Student: The target is dihydrofolate reductase from Klebsiella aerogenes: MISLIAALAVDRVIGMENAMPWDLPADLAWFKRNTLNKPVVMGRLTWESIGRPLPGRKNIVISSKPGSDDRVQWVKSVDEAIAACGDAEEIMVIGGGRVYEQFLPKAHKLYLTHIDAEVEGDTHFPDYDPDEWESVFSEFHDADAQNSHSYCFEILERR

The starting minibinder is: SLSQEELKATLRLFRILANRAIRRLEREGKEGSEYYGFFTRAVNYLSSLLEENFPGEDFEGDLQDDGDVDMDPAELRRIVKSFLLYYELFV

Predicted starting complex, target first:
């Protein structure tokens, strides 16, 4: 099963965590608990942004260029990324925008964090059709002593 | 990767620096700034991380120091934010 996990600002704007204007340790904990012990698939720019392999997860990077780090598995296509995951029950696609677009037609589950922040950006999470997806989990949180913005965790499953 | 002693020292250091930044901003009348909000949240989160990683140890004396911070608040925020992101992704 292929799943996408993403944090979305208003209007589905996405970006690298270190460049976003929020501080949400609750979202980072959500990301960790939903990706831990699963293969993670990302594009080269997302890999360059995190700079190190995510521990406790098989890291797979899609790039047309030769791999630059032997701690992760480098593949050249979506199909090769899926093959690299072997018998995994769930494959977690962690970005960026082009990789989300390529995997969305094959995905059965979305893990979305809707963050109440207006952010200028050119990169968006794909405009998925809400009639094709059922919301099976939704959990709203206000900003608090540790989290700078309100946010809503949502899980959608493909109908 | 960080040893447990390195993690403890680093969490304590950033919490001390964030607290010094809060007091500096208070002296300057800048409680309304986004830096004040950031450092207040950072102290709260670093406190919870110390409690989670080192339960039963007392670090309250760290917040009673009267030292100053000689770093631009924007630079300190960037450094603290980078460490917290590193902690969440890799620790």
């Amino acid at each position: 099963m292929i799943s996408l996990i993403a944090a979305l600002a208003v209007d589905r704007v996405i970006g690298m965590e270190n460049a976003m204007p929020w501080d949400l340790p609750a979202d980072l904990a959500w990301f960790k608990r939903n990706t831990l012990n699963k293969p993670v698939v990302m594009g080269r720019l997302t890999w360059e942004s995190i700079g190190r392999p995510l521990p406790g997860r098989k890291n797979i990077v899609i790039s047309s260029k030769p791999g630059s780090d032997d701690r992760v598995q480098w593949v050249k296509s979506v199909d090769e990324a899926i093959a690299a995951c072997g018998d995994a029950e769930e494959i977690m696609v962690i970005g960026g925008g082009r990789v989300y677009e390529q995997f969305l037609p094959k995905a059965h589950k979305l893990y979305l964090t809707h963050i109440d922040a207006e952010v200028e950006g050119d990169t968006h999470f794909p405009d998925y059709d809400p009639d094709e997806w059922e919301s099976v989990f939704s959990e709203f949180h206000d900003a608090d002593a540790q989290n700078s913005h309100s946010y809503c965790f949502e899980i959608l499953e493909r109908r | 990767s960080l040893s447990q002693e390195e993690l403890k020292a680093t969490l304590r250091l950033f919490r001390i620096l964030a607290n010094r930044a809060i007091r500096r901003l208070e002296r300057e009348g800048k409680e309304g700034s986004e830096y004040y909000g950031f450092f207040t949240r950072a102290v709260n989160y670093l406190s919870s991380l110390l409690e989670e990683n080192f339960p039963g140890e007392d670090f309250e004396g760290d917040l009673q120091d009267d030292g100053d911070v000689d770093m631009d608040p924007a630079e300190l925020r960037r450094i603290v934010k980078s460490f917290l992101l590193y902690y969440e992704l890799f620790v």

All structures and binding effects here are computed, not measured.

Should binder substitutions Tyr45→Thr and Glu88→Tyr go into the affinity-maturation round?

Tutor: Yes; they are predicted to boost binding, and this mutant becomes the parent sequence. Tyr88 keeps the contact with target Leu28 and adds Pro25, a nonpolar patch that probably suits a ring better than a carboxylate. Thr45 still touches target Pro25 but loses Gln146. Either substitution could contribute.

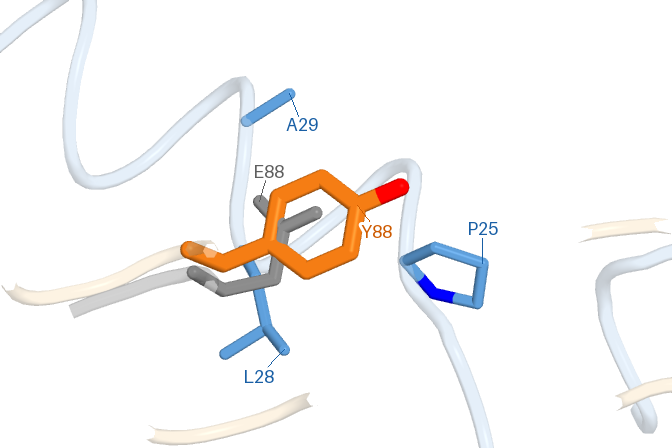
Glu88→Tyr, old side chain gray and new orange, with target Pro25, Leu28 and Ala29 in blue. Each close-up shows one of several predicted models, with close polar atoms joined by dashes; the text goes by what most predictions agree on, which may be fewer bonds.

Student: Identify the impact of Asn44→Phe and Tyr88→Phe on binding strength.

Tutor: Predicted strength is about the same, so the parent sequence stays. Phe44 gives up a hydrogen bond to the target's Ala145 backbone while gaining contact with Gln146. Phe88 meets target Pro25 and Leu28 as tyrosine does.

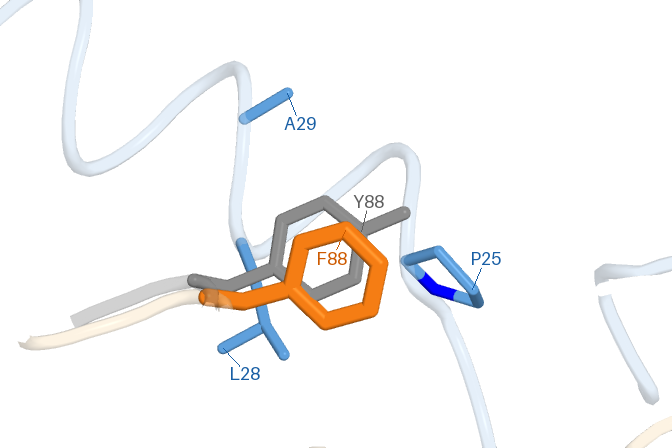
Tyr88→Phe with target Pro25, Leu28 and Ala29.

Student: Should Leu89→Tyr be considered a gain-of-binding mutant?

Tutor: Yes, it gains slightly in predicted binding and is carried forward. Tyr89 keeps leucine's contacts with target Phe31 and Leu54, and its backbone still hydrogen-bonds to target Arg57. It also reaches target Ile50, perhaps filling this hydrophobic region better.

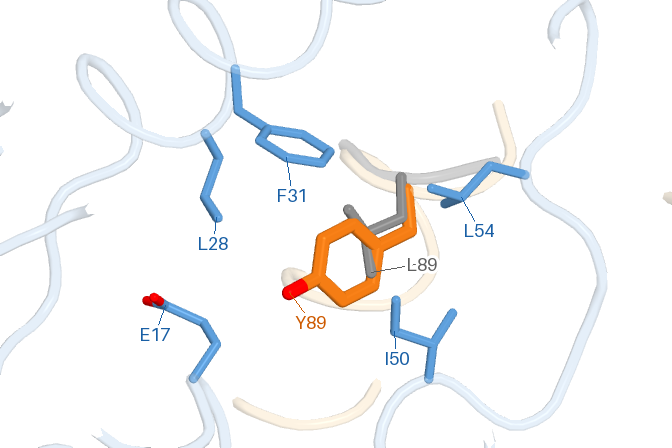
Leu89→Tyr with target Phe31, Ile50 and Leu54.

Student: Could Thr45→Gln with Tyr88→Phe weaken the interaction?

Tutor: Yes, the predicted loss is large, and neither is kept. Gln45 adds a hydrogen bond to the target's Gln146 backbone and Phe88 keeps its neighbours, but binder Leu85 loses target Glu17 and Leu28, and binder Asn44 no longer nestles against target Ala145. Phe88 is tolerated in the earlier mutant, so suspicion falls on Gln45 or the combination.

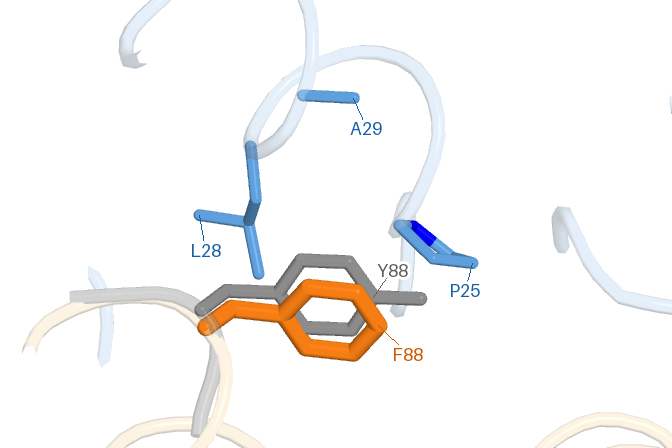
Tyr88→Phe beside target Pro25, Leu28 and Ala29.

Student: What do Leu84→Ile and Val91→Gln do to affinity?

Tutor: They raise predicted affinity, and both join the parent sequence. Ile84 grazes target Leu28, whereas leucine has no lasting contact. Gln91, like valine, only brushes target Lys32. Such faint contacts do not explain the gain.

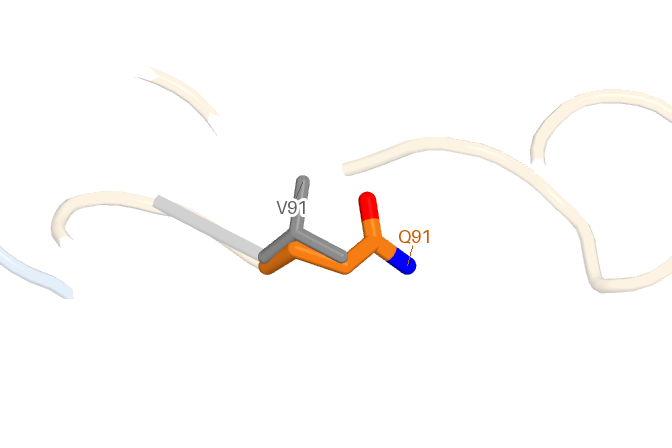
Val91→Gln, with no target residue near enough to draw.

Student: Should Arg41→His and Tyr89→Ile go into the maturation round?

Tutor: No; they are predicted to undermine binding. His41 loses arginine's salt bridge to target Asp23, and binder Lys81 loses its own. Ile89 gains target Leu28 but gives up Ile50 and Leu54. Lost charge pairing, shorter hydrophobic reach or both could be responsible.

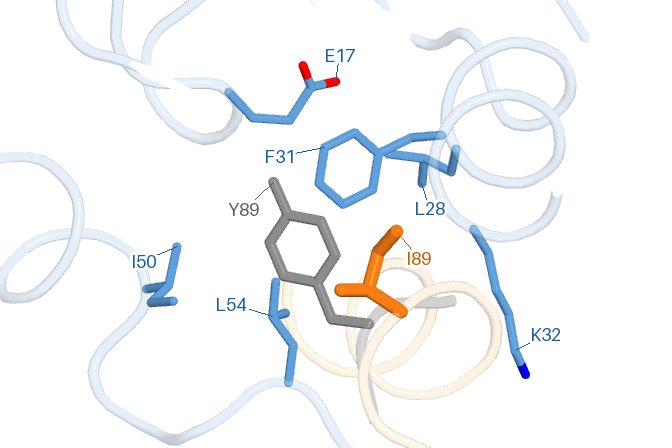
Tyr89→Ile with target Leu28, Phe31, Ile50 and Leu54.

Student: Identify the impact of Lys81→Phe on binding strength.

Tutor: Computed strength decreases, so lysine stays. Lys81 forms a salt bridge with target Asp23 and a hydrogen bond to the Met20 backbone. Phe81 instead lies against target Glu17 and Asn18, polar neighbours that may suit a bulky hydrophobic ring poorly.

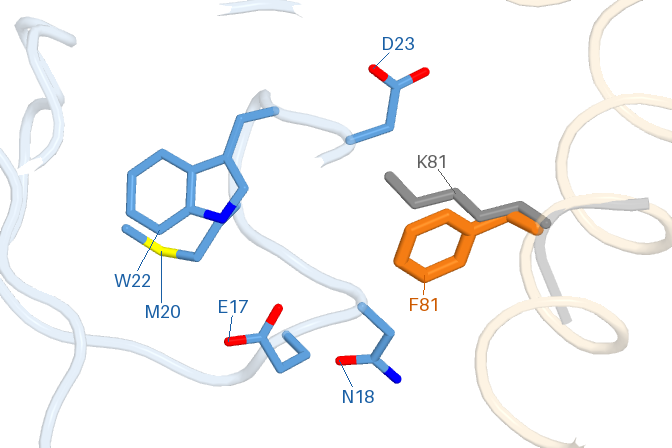
Lys81→Phe with target Glu17, Asn18, Met20 and Asp23.

Student: Should Tyr88→Gly be considered a gain-of-binding mutant?

Tutor: No, it loses heavily in predicted binding and is dropped. Tyr88 covers target Pro25, Leu28 and Ala29, while glycine merely skims Leu28 and Lys32. Binder Tyr89 and Phe90 also lose target Ile50. Removing the ring probably costs packing, and flexible glycine may loosen the binder's fourth helix.

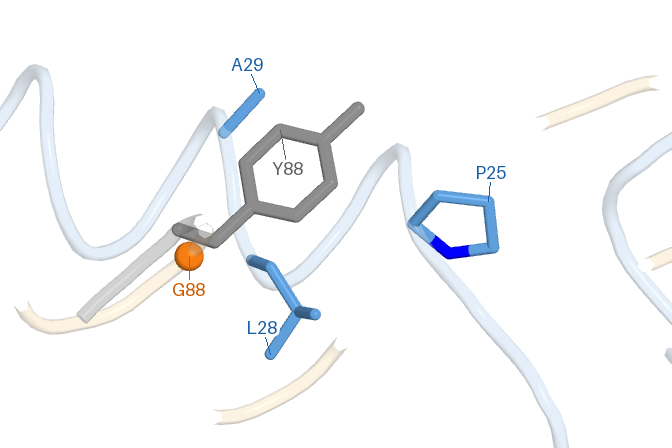
Tyr88→Gly with target Pro25, Leu28 and Ala29.

Student: Could Phe38→Arg with Thr40→Leu weaken the interaction?

Tutor: Unlikely; it is expected to stay similar, and the parent sequence stands. Phe38 rests on target Asp23, whereas Arg38 only grazes it and Pro21. Leu40 loses threonine's faint touch on target Ala145. Binder Arg77 replaces Lys81 in pairing with target Asp23, which may compensate.

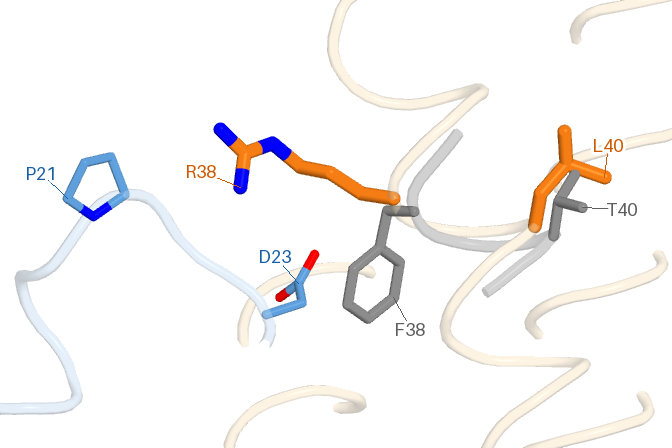
Phe38→Arg and Thr40→Leu with target Pro21 and Asp23.

Student: What does Tyr89→Trp do to affinity?

Tutor: Nothing meaningful; modelled affinity holds steady, so tyrosine stays. Trp89 keeps target Phe31 and Leu54 and adds Glu17 and Leu28, hydrogen-bonding to the latter's backbone. However, both it and binder Phe90 lose target Ile50, so gains and losses may cancel.

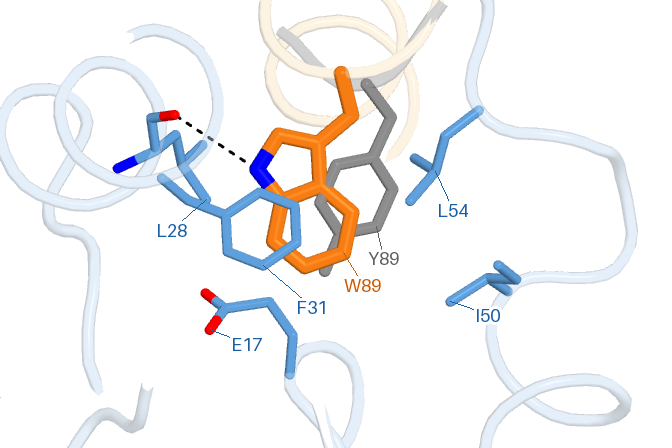
Tyr89→Trp with target Glu17, Leu28, Phe31, Ile50 and Leu54.

Student: Should Leu85→Ile go into the maturation round?

Tutor: Yes; it is predicted to boost binding slightly and enters the parent sequence. The side chain shifts from target Leu28 to Glu17 and Asn18, and binder Lys81 gains a hydrogen bond to the target's Trp22 backbone. Isoleucine branches closer to the helix, a shape that may fit better here.

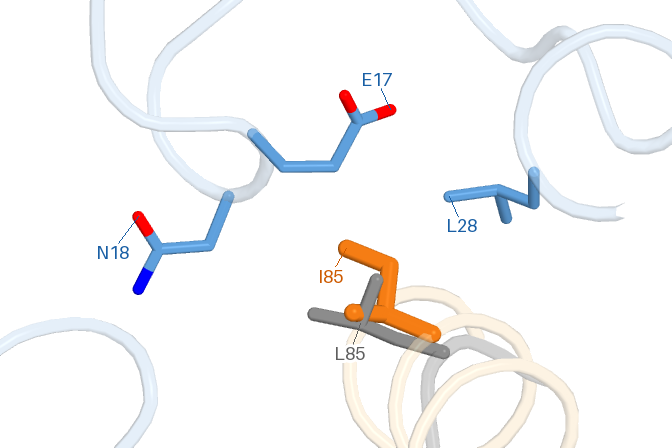
Leu85→Ile with target Glu17, Asn18 and Leu28.

Student: Identify the impact of Gln91→Tyr on binding strength.

Tutor: Predicted strength decreases, so glutamine remains at the binder's tip. Gln91 hardly meets target Lys32, while the Tyr91 backbone hydrogen-bonds to it. Binder Ser82 and Tyr86 also gain hydrogen bonds, to target Asn18 and Arg52 respectively. These added contacts leave the decline unexplained.

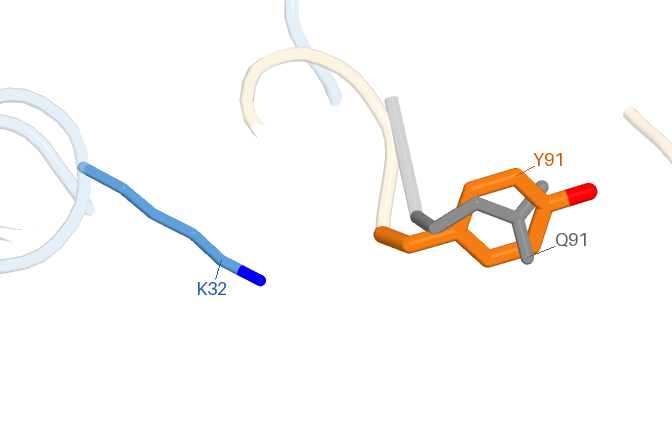
Gln91→Tyr with target Lys32.

Student: Should Phe14→Ile with Leu63→Asp be considered a gain-of-binding mutant?

Tutor: No, the predicted effect is neutral, and neither is kept. These positions, in the binder's first and third helices, make no persistent target contact before or after.

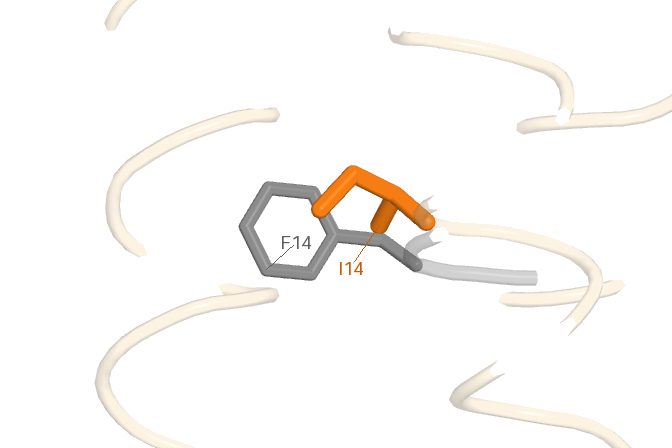
Phe14→Ile, with no target residue near enough to draw.

Student: Could Phe38→Arg with Phe90→Met weaken the interaction?

Tutor: Unlikely; computed binding stays similar, and the parent sequence is unchanged. Arg38 again sits loosely by target Asp23, as binder Arg77 takes over Lys81's salt bridge. Phe90 spans target Ile50, Arg52, Pro53 and Leu54, while Met90 retains only Arg52. The contacts do not show why that is tolerated.

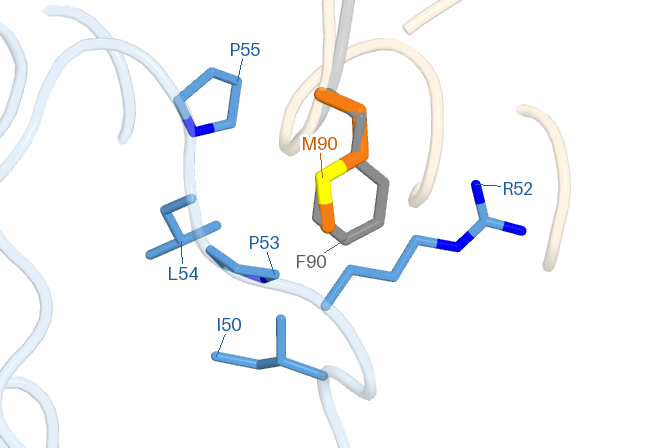
Phe90→Met with target Ile50, Arg52, Pro53 and Leu54.

Student: What does Lys81→Ser do to affinity?

Tutor: Predicted affinity holds steady, and lysine is retained. Serine loses the salt bridge to target Asp23 and the hydrogen bonds to the Met20 and Trp22 backbones, while binder Tyr86 gains contact with target Arg52. Lysine's bonds thus look dispensable, suggesting that the Phe81 penalty comes from the ring itself.

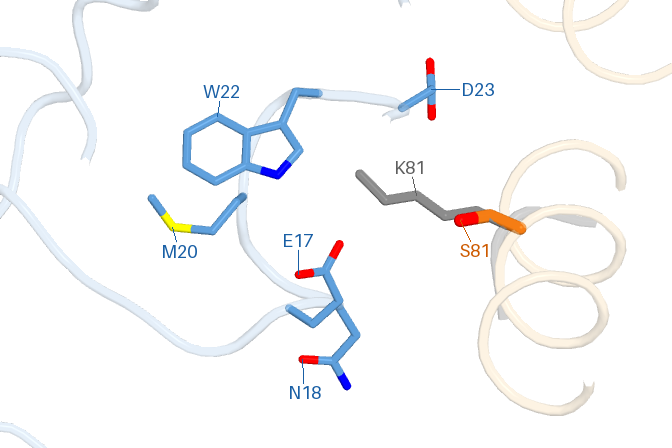
Lys81→Ser with target Met20, Trp22 and Asp23.

Student: Which design comes out best?

Tutor: The one carrying Tyr45→Thr, Leu84→Ile, Leu85→Ile, Glu88→Tyr, Leu89→Tyr and Val91→Gln. Its interface is confidently modelled, and it is predicted to bind far better than the start: SLSQEELKATLRLFRILANRAIRRLEREGKEGSEYYGFFTRAVNTLSSLLEENFPGEDFEGDLQDDGDVDMDPAELRRIVKSFIIYYYYFQ

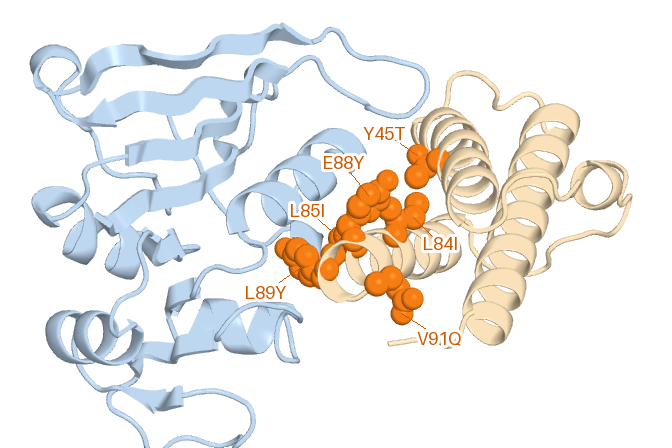
The final complex, target pale blue and binder pale orange, with side chains that differ from the start as orange spheres.

Student: What does this target want from a binder?

Tutor: The predictions favor a hydrophobic face on the binder's fourth helix. The clearest preference is an aromatic ring at 88, over target Pro25, Leu28 and Ala29. At 89, tyrosine or tryptophan suits target Phe31 and Leu54, and at 85 isoleucine slightly outdoes leucine. Phe90 covers the target's Ile50 to Leu54 stretch, though methionine is tolerated alongside Arg38. Ile84 and Gln91 are favored as a pair, for unclear reasons.

On the binder's second helix, Arg41 pairs with target Asp23, Asn44 bonds to the target's Ala145 backbone, and the small Thr45 meets target Pro25, though none is varied alone. Binder position 81 accepts polar lysine or serine.

The predictions disfavor glycine at 88, phenylalanine at 81 and tyrosine at 91, as well as Gln45 with Phe88 and His41 with Ile89. Extra hydrogen bonds alone are no assurance of better predicted binding.